User: A loop methionine stands out among the acidic residues of this site on the bacterial protein VacJ. How does my nanobody meet that surface?

Target: MSDYPRFTLNRGMVILRCKQPFADWLNANDPMPRNFTLAEINEEGNVFLIPSYDSPVDPVEIHQDAVKWVEKRWRMFFEHTLNDWLTDESLWPKNRTLKMFREWFVVEFNSMVWDMGNESLAVEDWDEFEEGDGLLH

Starting nanobody: QVQLQESGGGLVQPGGSLRLSCAASGFTFDLYPMSWVRQAPGEGREWVSTILDSSGRTYYADSVKGRFTIARDNVKNTLYLLMDSLKSDDTAVYYCARSDGAGWGLAYWGQGTQVTVSS

Modelled complex:
Amino acid sequence: MSDYPRFTLNRGMVILRCKQPFADWLNANDPMPRNFTLAEINEEGNVFLIPSYDSPVDPVEIHQDAVKWVEKRWRMFFEHTLNDWLTDESLWPKNRTLKMFREWFVVEFNSMVWDMGNESLAVEDWDEFEEGDGLLH
Amino acid sequence: QVQLQESGGGLVQPGGSLRLSCAASGFTFDLYPMSWVRQAPGEGREWVSTILDSSGRTYYADSVKGRFTIARDNVKNTLYLLMDSLKSDDTAVYYCARSDGAGWGLAYWGQGTQVTVSS
Repeated sequence: MSDYPRFTLNRGMVILRCKQPFADWLNANDPMPRNFTLAEINEEGNVFLIPSYDSPVDPVEIHQDAVKWVEKRWRMFFEHTLNDWLTDESLWPKNRTLKMFREWFVVEFNSMVWDMGNESLAVEDWDEFEEGDGLLH
Repeated sequence: QVQLQESGGGLVQPGGSLRLSCAASGFTFDLYPMSWVRQAPGEGREWVSTILDSSGRTYYADSVKGRFTIARDNVKNTLYLLMDSLKSDDTAVYYCARSDGAGWGLAYWGQGTQVTVSS
């Protein structure tokens, strides 16, 4: 018997990869210029857990389902990614649209997520660290 | 409340070495990328280096690559910058900074520590 658990989660995973318009915006607007290449920007990214194929609401089985799930929430994903790089919202692109979202990002999806850890999953609520900051996105 | 306090700055001759420290509190230290940023008199802020979570992956500005080493001690909640082969161009106030989330956007800053490289 292995020394580690081998459980799947009832989640798929998404990584939102940046395209050249994002890199152009970042390098044009960063007040502390770091001159990132697109490759450097995409070297590390957040993993977003999304519903799986067996979800009773908005099941996600294939890449097309994941794209639809993300695009229904495109404003949140756009803002999350902008904040990852520039926290001053006054520097964010104005007049954001779903069309712009599609031009700036590509959705990567993997349907199988394995938890190989020995310890139980722990959850940290980032809203508690902001203490009373009611972020509505 | 996020608190960052830099120390270890000082006066050093060209070619010398210095170690900066940043004591962190008020957040779960090992979850966040941490960065060093510097600002010379009359200049804008210049990113120096970033270290990601406990994985220890590190990134450096071209101007310091091969001379500076970023490190973190997640037990002591302390960020370090080891500076070797110092040059007059390295003269600046050095700030410890924490991201707003897991990404690269910097939101919290220390008060800074002065490094002066002078013959």

Advisor: Every structure and binding verdict here comes from computation, not experiment. Numbering runs sequentially along each chain, without an antibody scheme.

The binder's framework residues V37, R45 and W47 gather around that methionine, target M32. In CDR3, W104 rests against target F36 and W85, while the backbone from W104 to L106 hydrogen bonds to target R34, D84 and T87. This design is our template until a variant outranks it.

User: What does Y59S do in CDR2?

Advisor: It ranks lower. The tyrosine only grazes target E43, yet with serine the model cannot place the binder reliably. So light a contact does not readily explain the result.

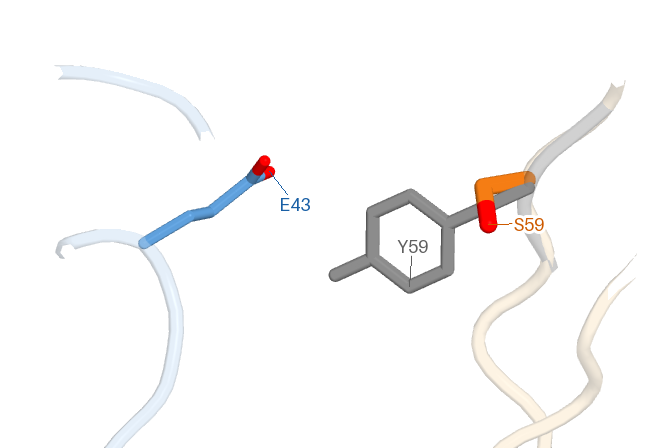
Y59S overlaid on the template's pose near target E43, with the old side chain gray, the new one orange and target residues blue. Here and below, any dashes link polar atoms that lie close in one sampled model; the discussion ignores those that don't recur across predictions.

User: And L31F+G103Q?

Advisor: The pair is predicted to be harmless, ranking about level, so the template stays. In CDR1, F31 reaches target E124, where leucine had no stable partner. In CDR3, Q103 turns a light touch on target D84 into a backbone hydrogen bond. The binder shifts, gaining other contacts but losing bonds to target N83 and T87, so gains and losses may cancel.

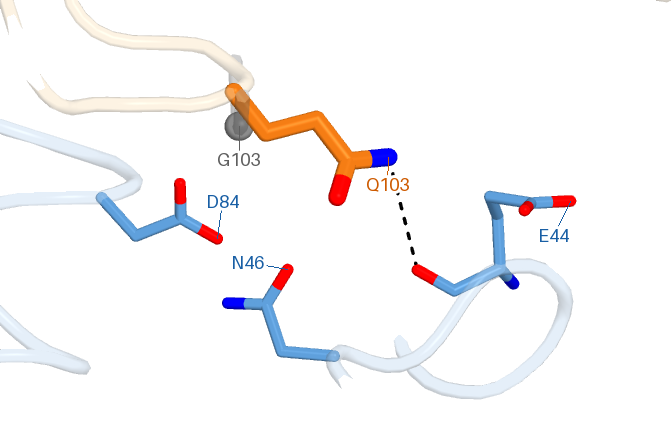
G103Q beside target E44, N46 and D84.

User: How about W104F+A107G, both in CDR3?

Advisor: The ranking is essentially unchanged, and neither substitution is kept. Phenylalanine preserves the tryptophan's backbone bonds and its fit against target F36 and W85, while G107 gives up only a faint contact with target T87. A smaller aromatic ring seems adequate at 104.

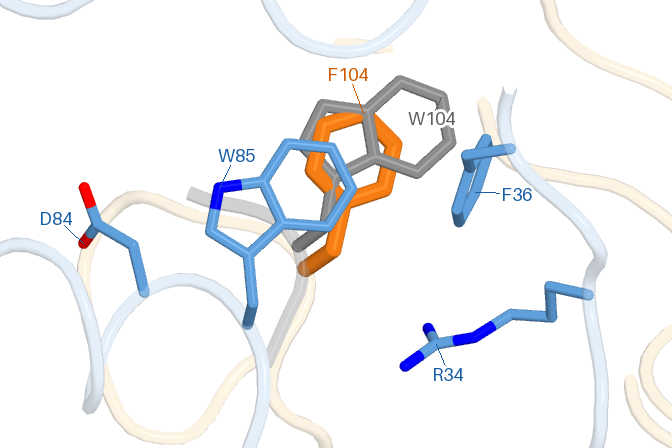
W104F among target R34, F36, D84 and W85.

User: What happens next door, with G105R?

Advisor: That is expected to hurt. G105 bonds backbone to backbone with target D84, and the arginine variant has no dependable binding geometry. Such a close approach may leave little room for a side chain.

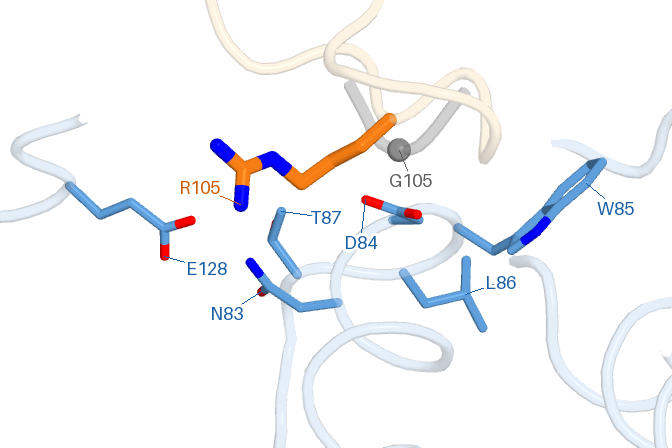
G105R with target N83, D84, W85, L86, T87 and E128.

User: And G101A, in the same loop?

Advisor: It is less likely to bind, by the model. G101 has no consistent target contact and the variant's placement is uncertain, so contacts offer no explanation. The loop may need a backbone shape that glycine adopts easily.

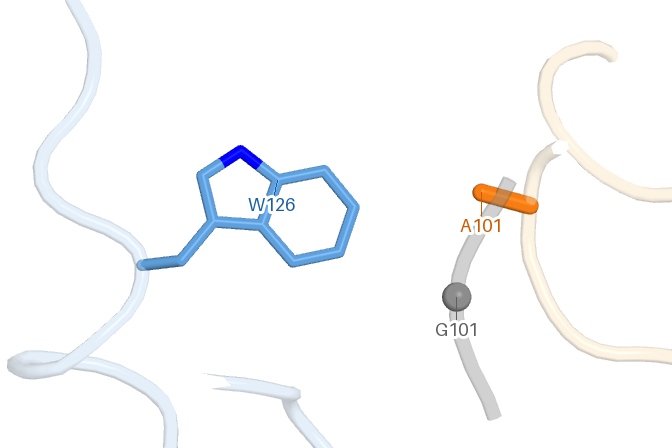
G101A near target W126.

User: What about T28Y+W104V?

Advisor: This variant is predicted to bind worse. In the template, T28 in CDR1 hydrogen bonds to target E124, and W104 lies against target F36 and W85. With both replaced, no convincing arrangement emerges. Valine may be too short to stand in for a ring, but the tyrosine could also be responsible.

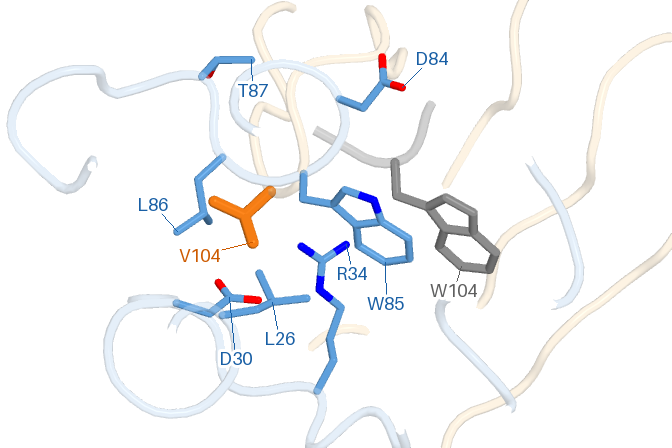
W104V overlaid on the template's pose, with target residues including R34, D84 and W85.

User: How does D100A fare in CDR3?

Advisor: It ranks far higher and becomes the template. Aspartate hydrogen bonds to target N83, whereas alanine just brushes target N83, T87 and W126. Over in CDR2, binder S54 gains a hydrogen bond to target E44. Removing a negative charge beside an acidic surface is plausibly worth more than the lost bond, especially as a carboxylate is costly to strip of water.

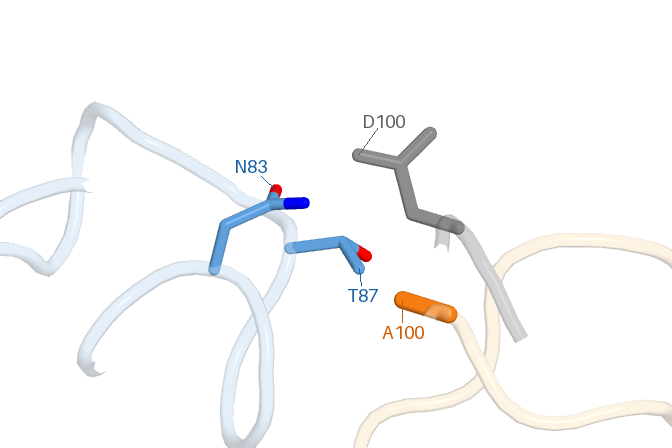
D100A beside target N83 and T87.

User: What does D53A+R57S do in CDR2?

Advisor: It is predicted to bind far better, and both substitutions join D100A in the template. D53 has no lasting contact, but A53 bonds through its backbone to target E44. S57 replaces arginine's salt bridge to target E43 with a hydrogen bond. Binder L52, S54 and S55 gain contacts with these glutamates, though binder A102 loses a backbone bond to target D84.

Less bulk and the removal of a repelling aspartate may let the loop settle around the glutamates. Neither substitution can be credited alone.

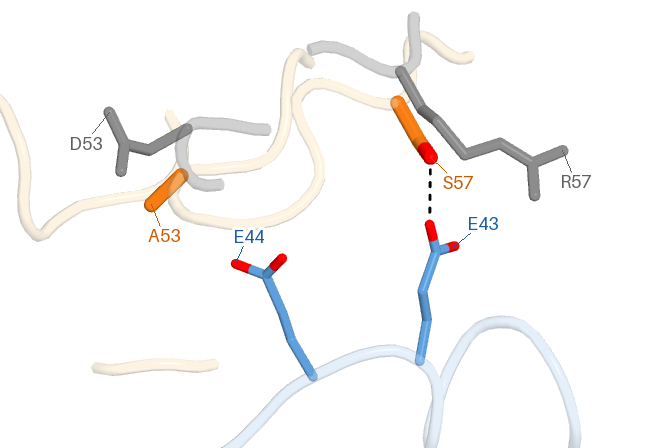
D53A+R57S with target E43 and E44.

User: What if the CDR3 alanine grows, as in A100W?

Advisor: That is predicted to be very harmful. Alanine sits lightly against target N83, T87 and W126, and with tryptophan the model finds no trustworthy fit. The space is probably too tight for so large a ring.

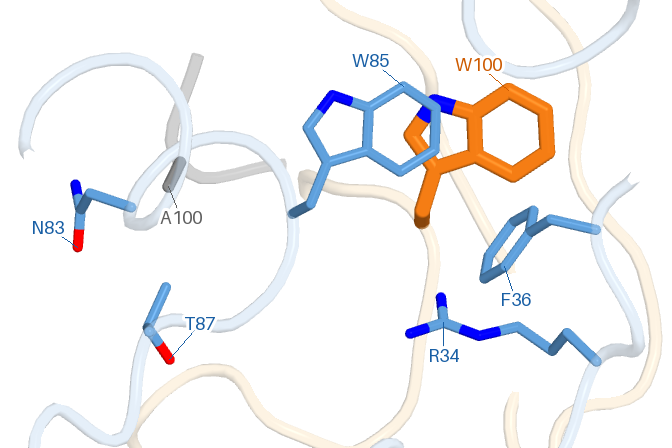
A100W overlaid on the template's pose, with target R34, F36, N83, W85 and T87.

User: And A53H in CDR2?

Advisor: Histidine ranks lower. It still hydrogen bonds to target E44, but alanine's backbone bond to that residue is gone. A larger side chain may disturb how the loop sits.

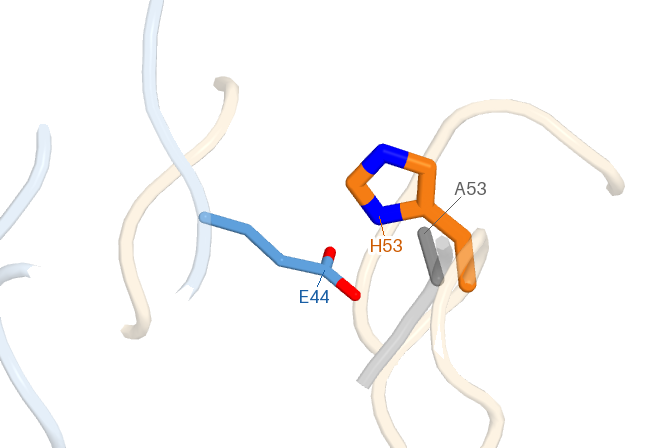
A53H next to target E44.

User: How does A102K in CDR3 compare?

Advisor: The model makes it less likely to bind. Alanine nestles against target G45. Lysine keeps that contact, reaches target N46 and forms a salt bridge with target E44, so the contacts alone do not explain the drop. Confining a long, charged side chain may cost more than the bridge returns.

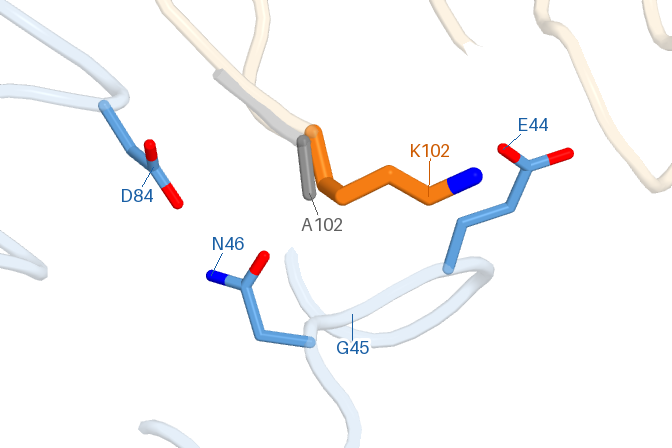
A102K among target E44, G45, N46 and D84.

User: What about F27Y+A53V?

Advisor: Together they are expected to hurt. Neither ring at CDR1 position 27 steadily engages the target, and V53 retains the backbone bond to target E44. The contacts reveal no cause; branching at 53 or an internal effect of the tyrosine could contribute.

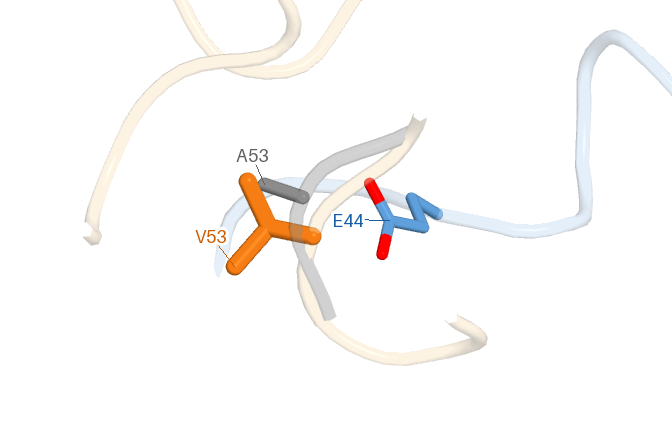
A53V beside target E44.

User: And swapping isomers in CDR2, with L52I?

Advisor: It is predicted to bind worse. Leucine lies against both target E43 and E44, while isoleucine meets only E44, and binder S55 loses its hydrogen bonds to that glutamate. Branching closer to the backbone may nudge the neighboring serines out of position.

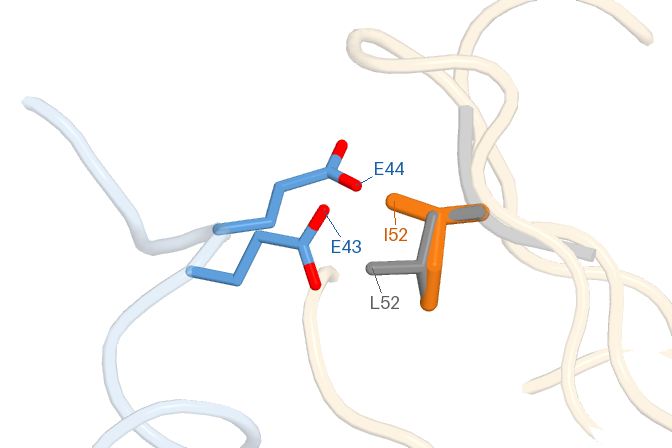
L52I with target E43 and E44.

User: What comes of A53K+Y59R?

Advisor: That variant ranks far lower. K53 trades a backbone bond for a salt bridge with target E44. Y59 leans on target E40 and hydrogen bonds to target E43; arginine drops that bond, forming a salt bridge with E40 and a bond to the backbone of target R34. Binder A102 regains its bond to target D84, but binder L52, S54 and S55 lose contacts with target E43 or E44. The new charge pairs apparently cannot make up for a disturbed CDR2.

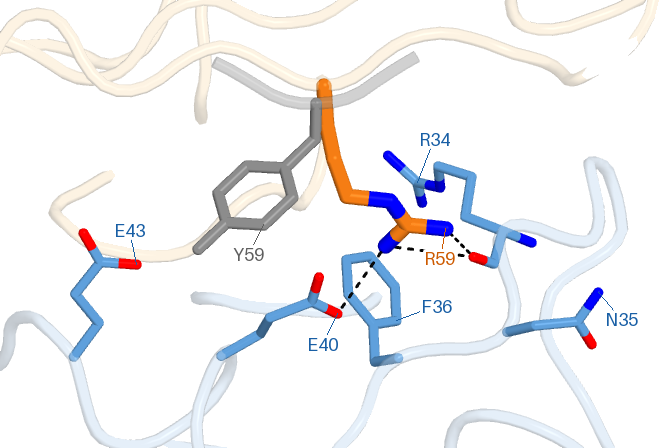
Y59R among target R34, N35, F36, E40 and E43.

User: Back in CDR3, what does A100G do?

Advisor: It is expected to hurt a great deal. Of alanine's light contacts, only the one with target W126 remains. The binder shifts, losing the backbone bonds from W104 to target D84 and from L106 to target T87. Alanine's methyl group may act as a spacer or restrain the loop.

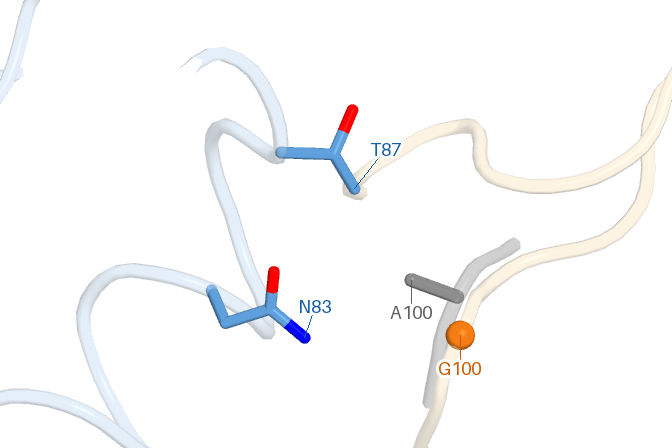
A100G near target N83 and T87.

User: How about A53T?

Advisor: Threonine is predicted to be harmful. It keeps the backbone bond to target E44 and adds a side-chain bond, so the contacts leave the decline unexplained. Taken with histidine and valine, it suggests that small size matters more here than extra bonding.

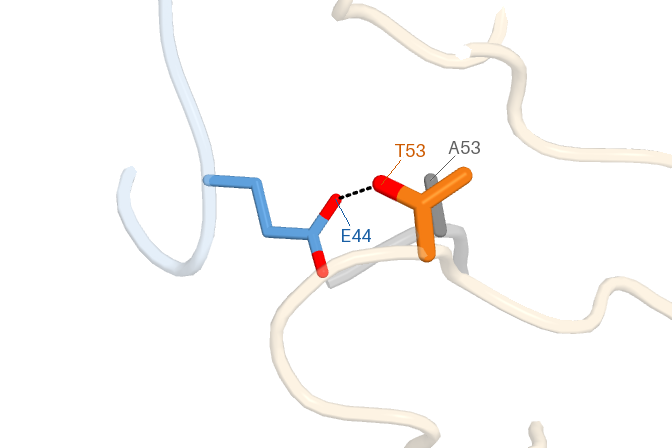
A53T alongside target E44.

User: And R98Y+L106T, both in CDR3?

Advisor: This pair is far less likely to bind, by the model. In the template, R98 forms a salt bridge with target E130, and the L106 backbone bonds to target T87. The variant cannot be positioned with confidence. Losing the charge pair, altering the loop, or both could account for that.

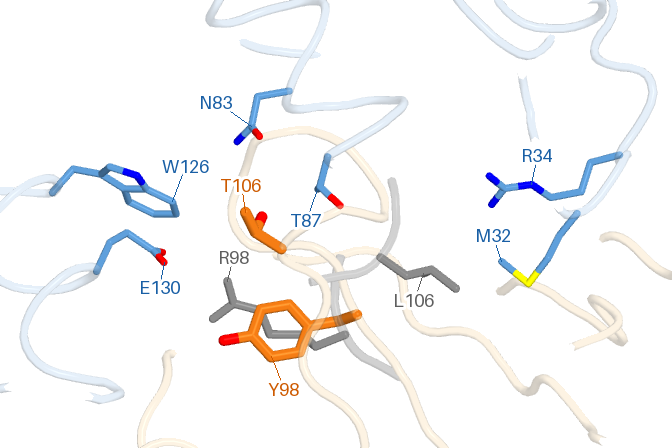
R98Y+L106T overlaid on the template's pose, with target residues including M32, T87 and E130.

User: What does P33Y+A53R give?

Advisor: It is predicted to bind far worse. In CDR1, proline only skims target E44, while tyrosine presses against it and adds a hydrogen bond. R53, however, loses steady contact, and binder S54 and S55 give up bonds to the target's E43 and E44 pair, although binder A102 recovers its bond to target D84. Either large side chain might be displacing CDR2.

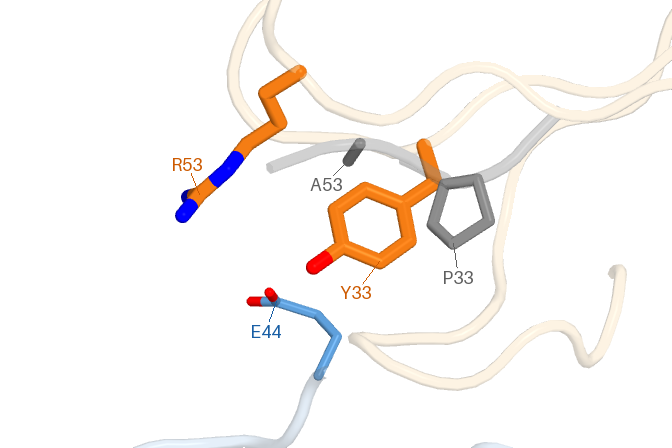
P33Y+A53R around target E44.

User: Which design ranks highest overall?

Advisor: The template carrying D53A+R57S+D100A, which ranks far higher than the start and has a confidently predicted interface.

Its sequence: QVQLQESGGGLVQPGGSLRLSCAASGFTFDLYPMSWVRQAPGEGREWVSTILASSGSTYYADSVKGRFTIARDNVKNTLYLLMDSLKSDDTAVYYCARSAGAGWGLAYWGQGTQVTVSS

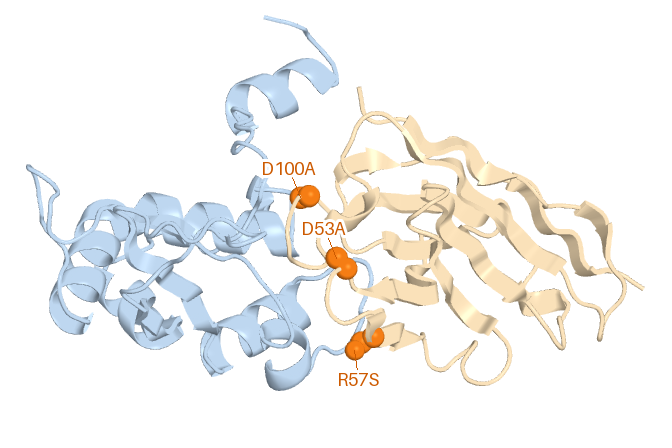
The whole final complex, with the target pale blue, the binder pale orange and side chains that differ from the start as orange spheres.

User: So what does this target want from a binder?

Advisor: The predictions favor close backbone contact from CDR2 and CDR3. In CDR3, that means an aromatic ring at 104 against target F36 and W85, glycine at 101 and 105, and alanine at 102. At 100, alanine outranks aspartate, tryptophan and glycine by a wide margin. Binder R98 pairs with target E130 and L106 bonds to target T87, though their separate importance is unresolved.

In CDR2, the predictions favor leucine at 52, alanine at 53 and serines at 54, 55 and 57 around target E43 and E44, with tyrosine at 59 reaching target E40. Binder V37, R45 and W109 surround target M32, W47 meets target R34, and Y32 meets target W126, though no variant tests these positions.

The things to avoid are bulk at 53, 100 or 105, aspartate at 100, and positive charge added simply because the site is acidic. The lysine variants form new salt bridges yet rank lower, which suggests that loop fit matters more here than extra charge pairs.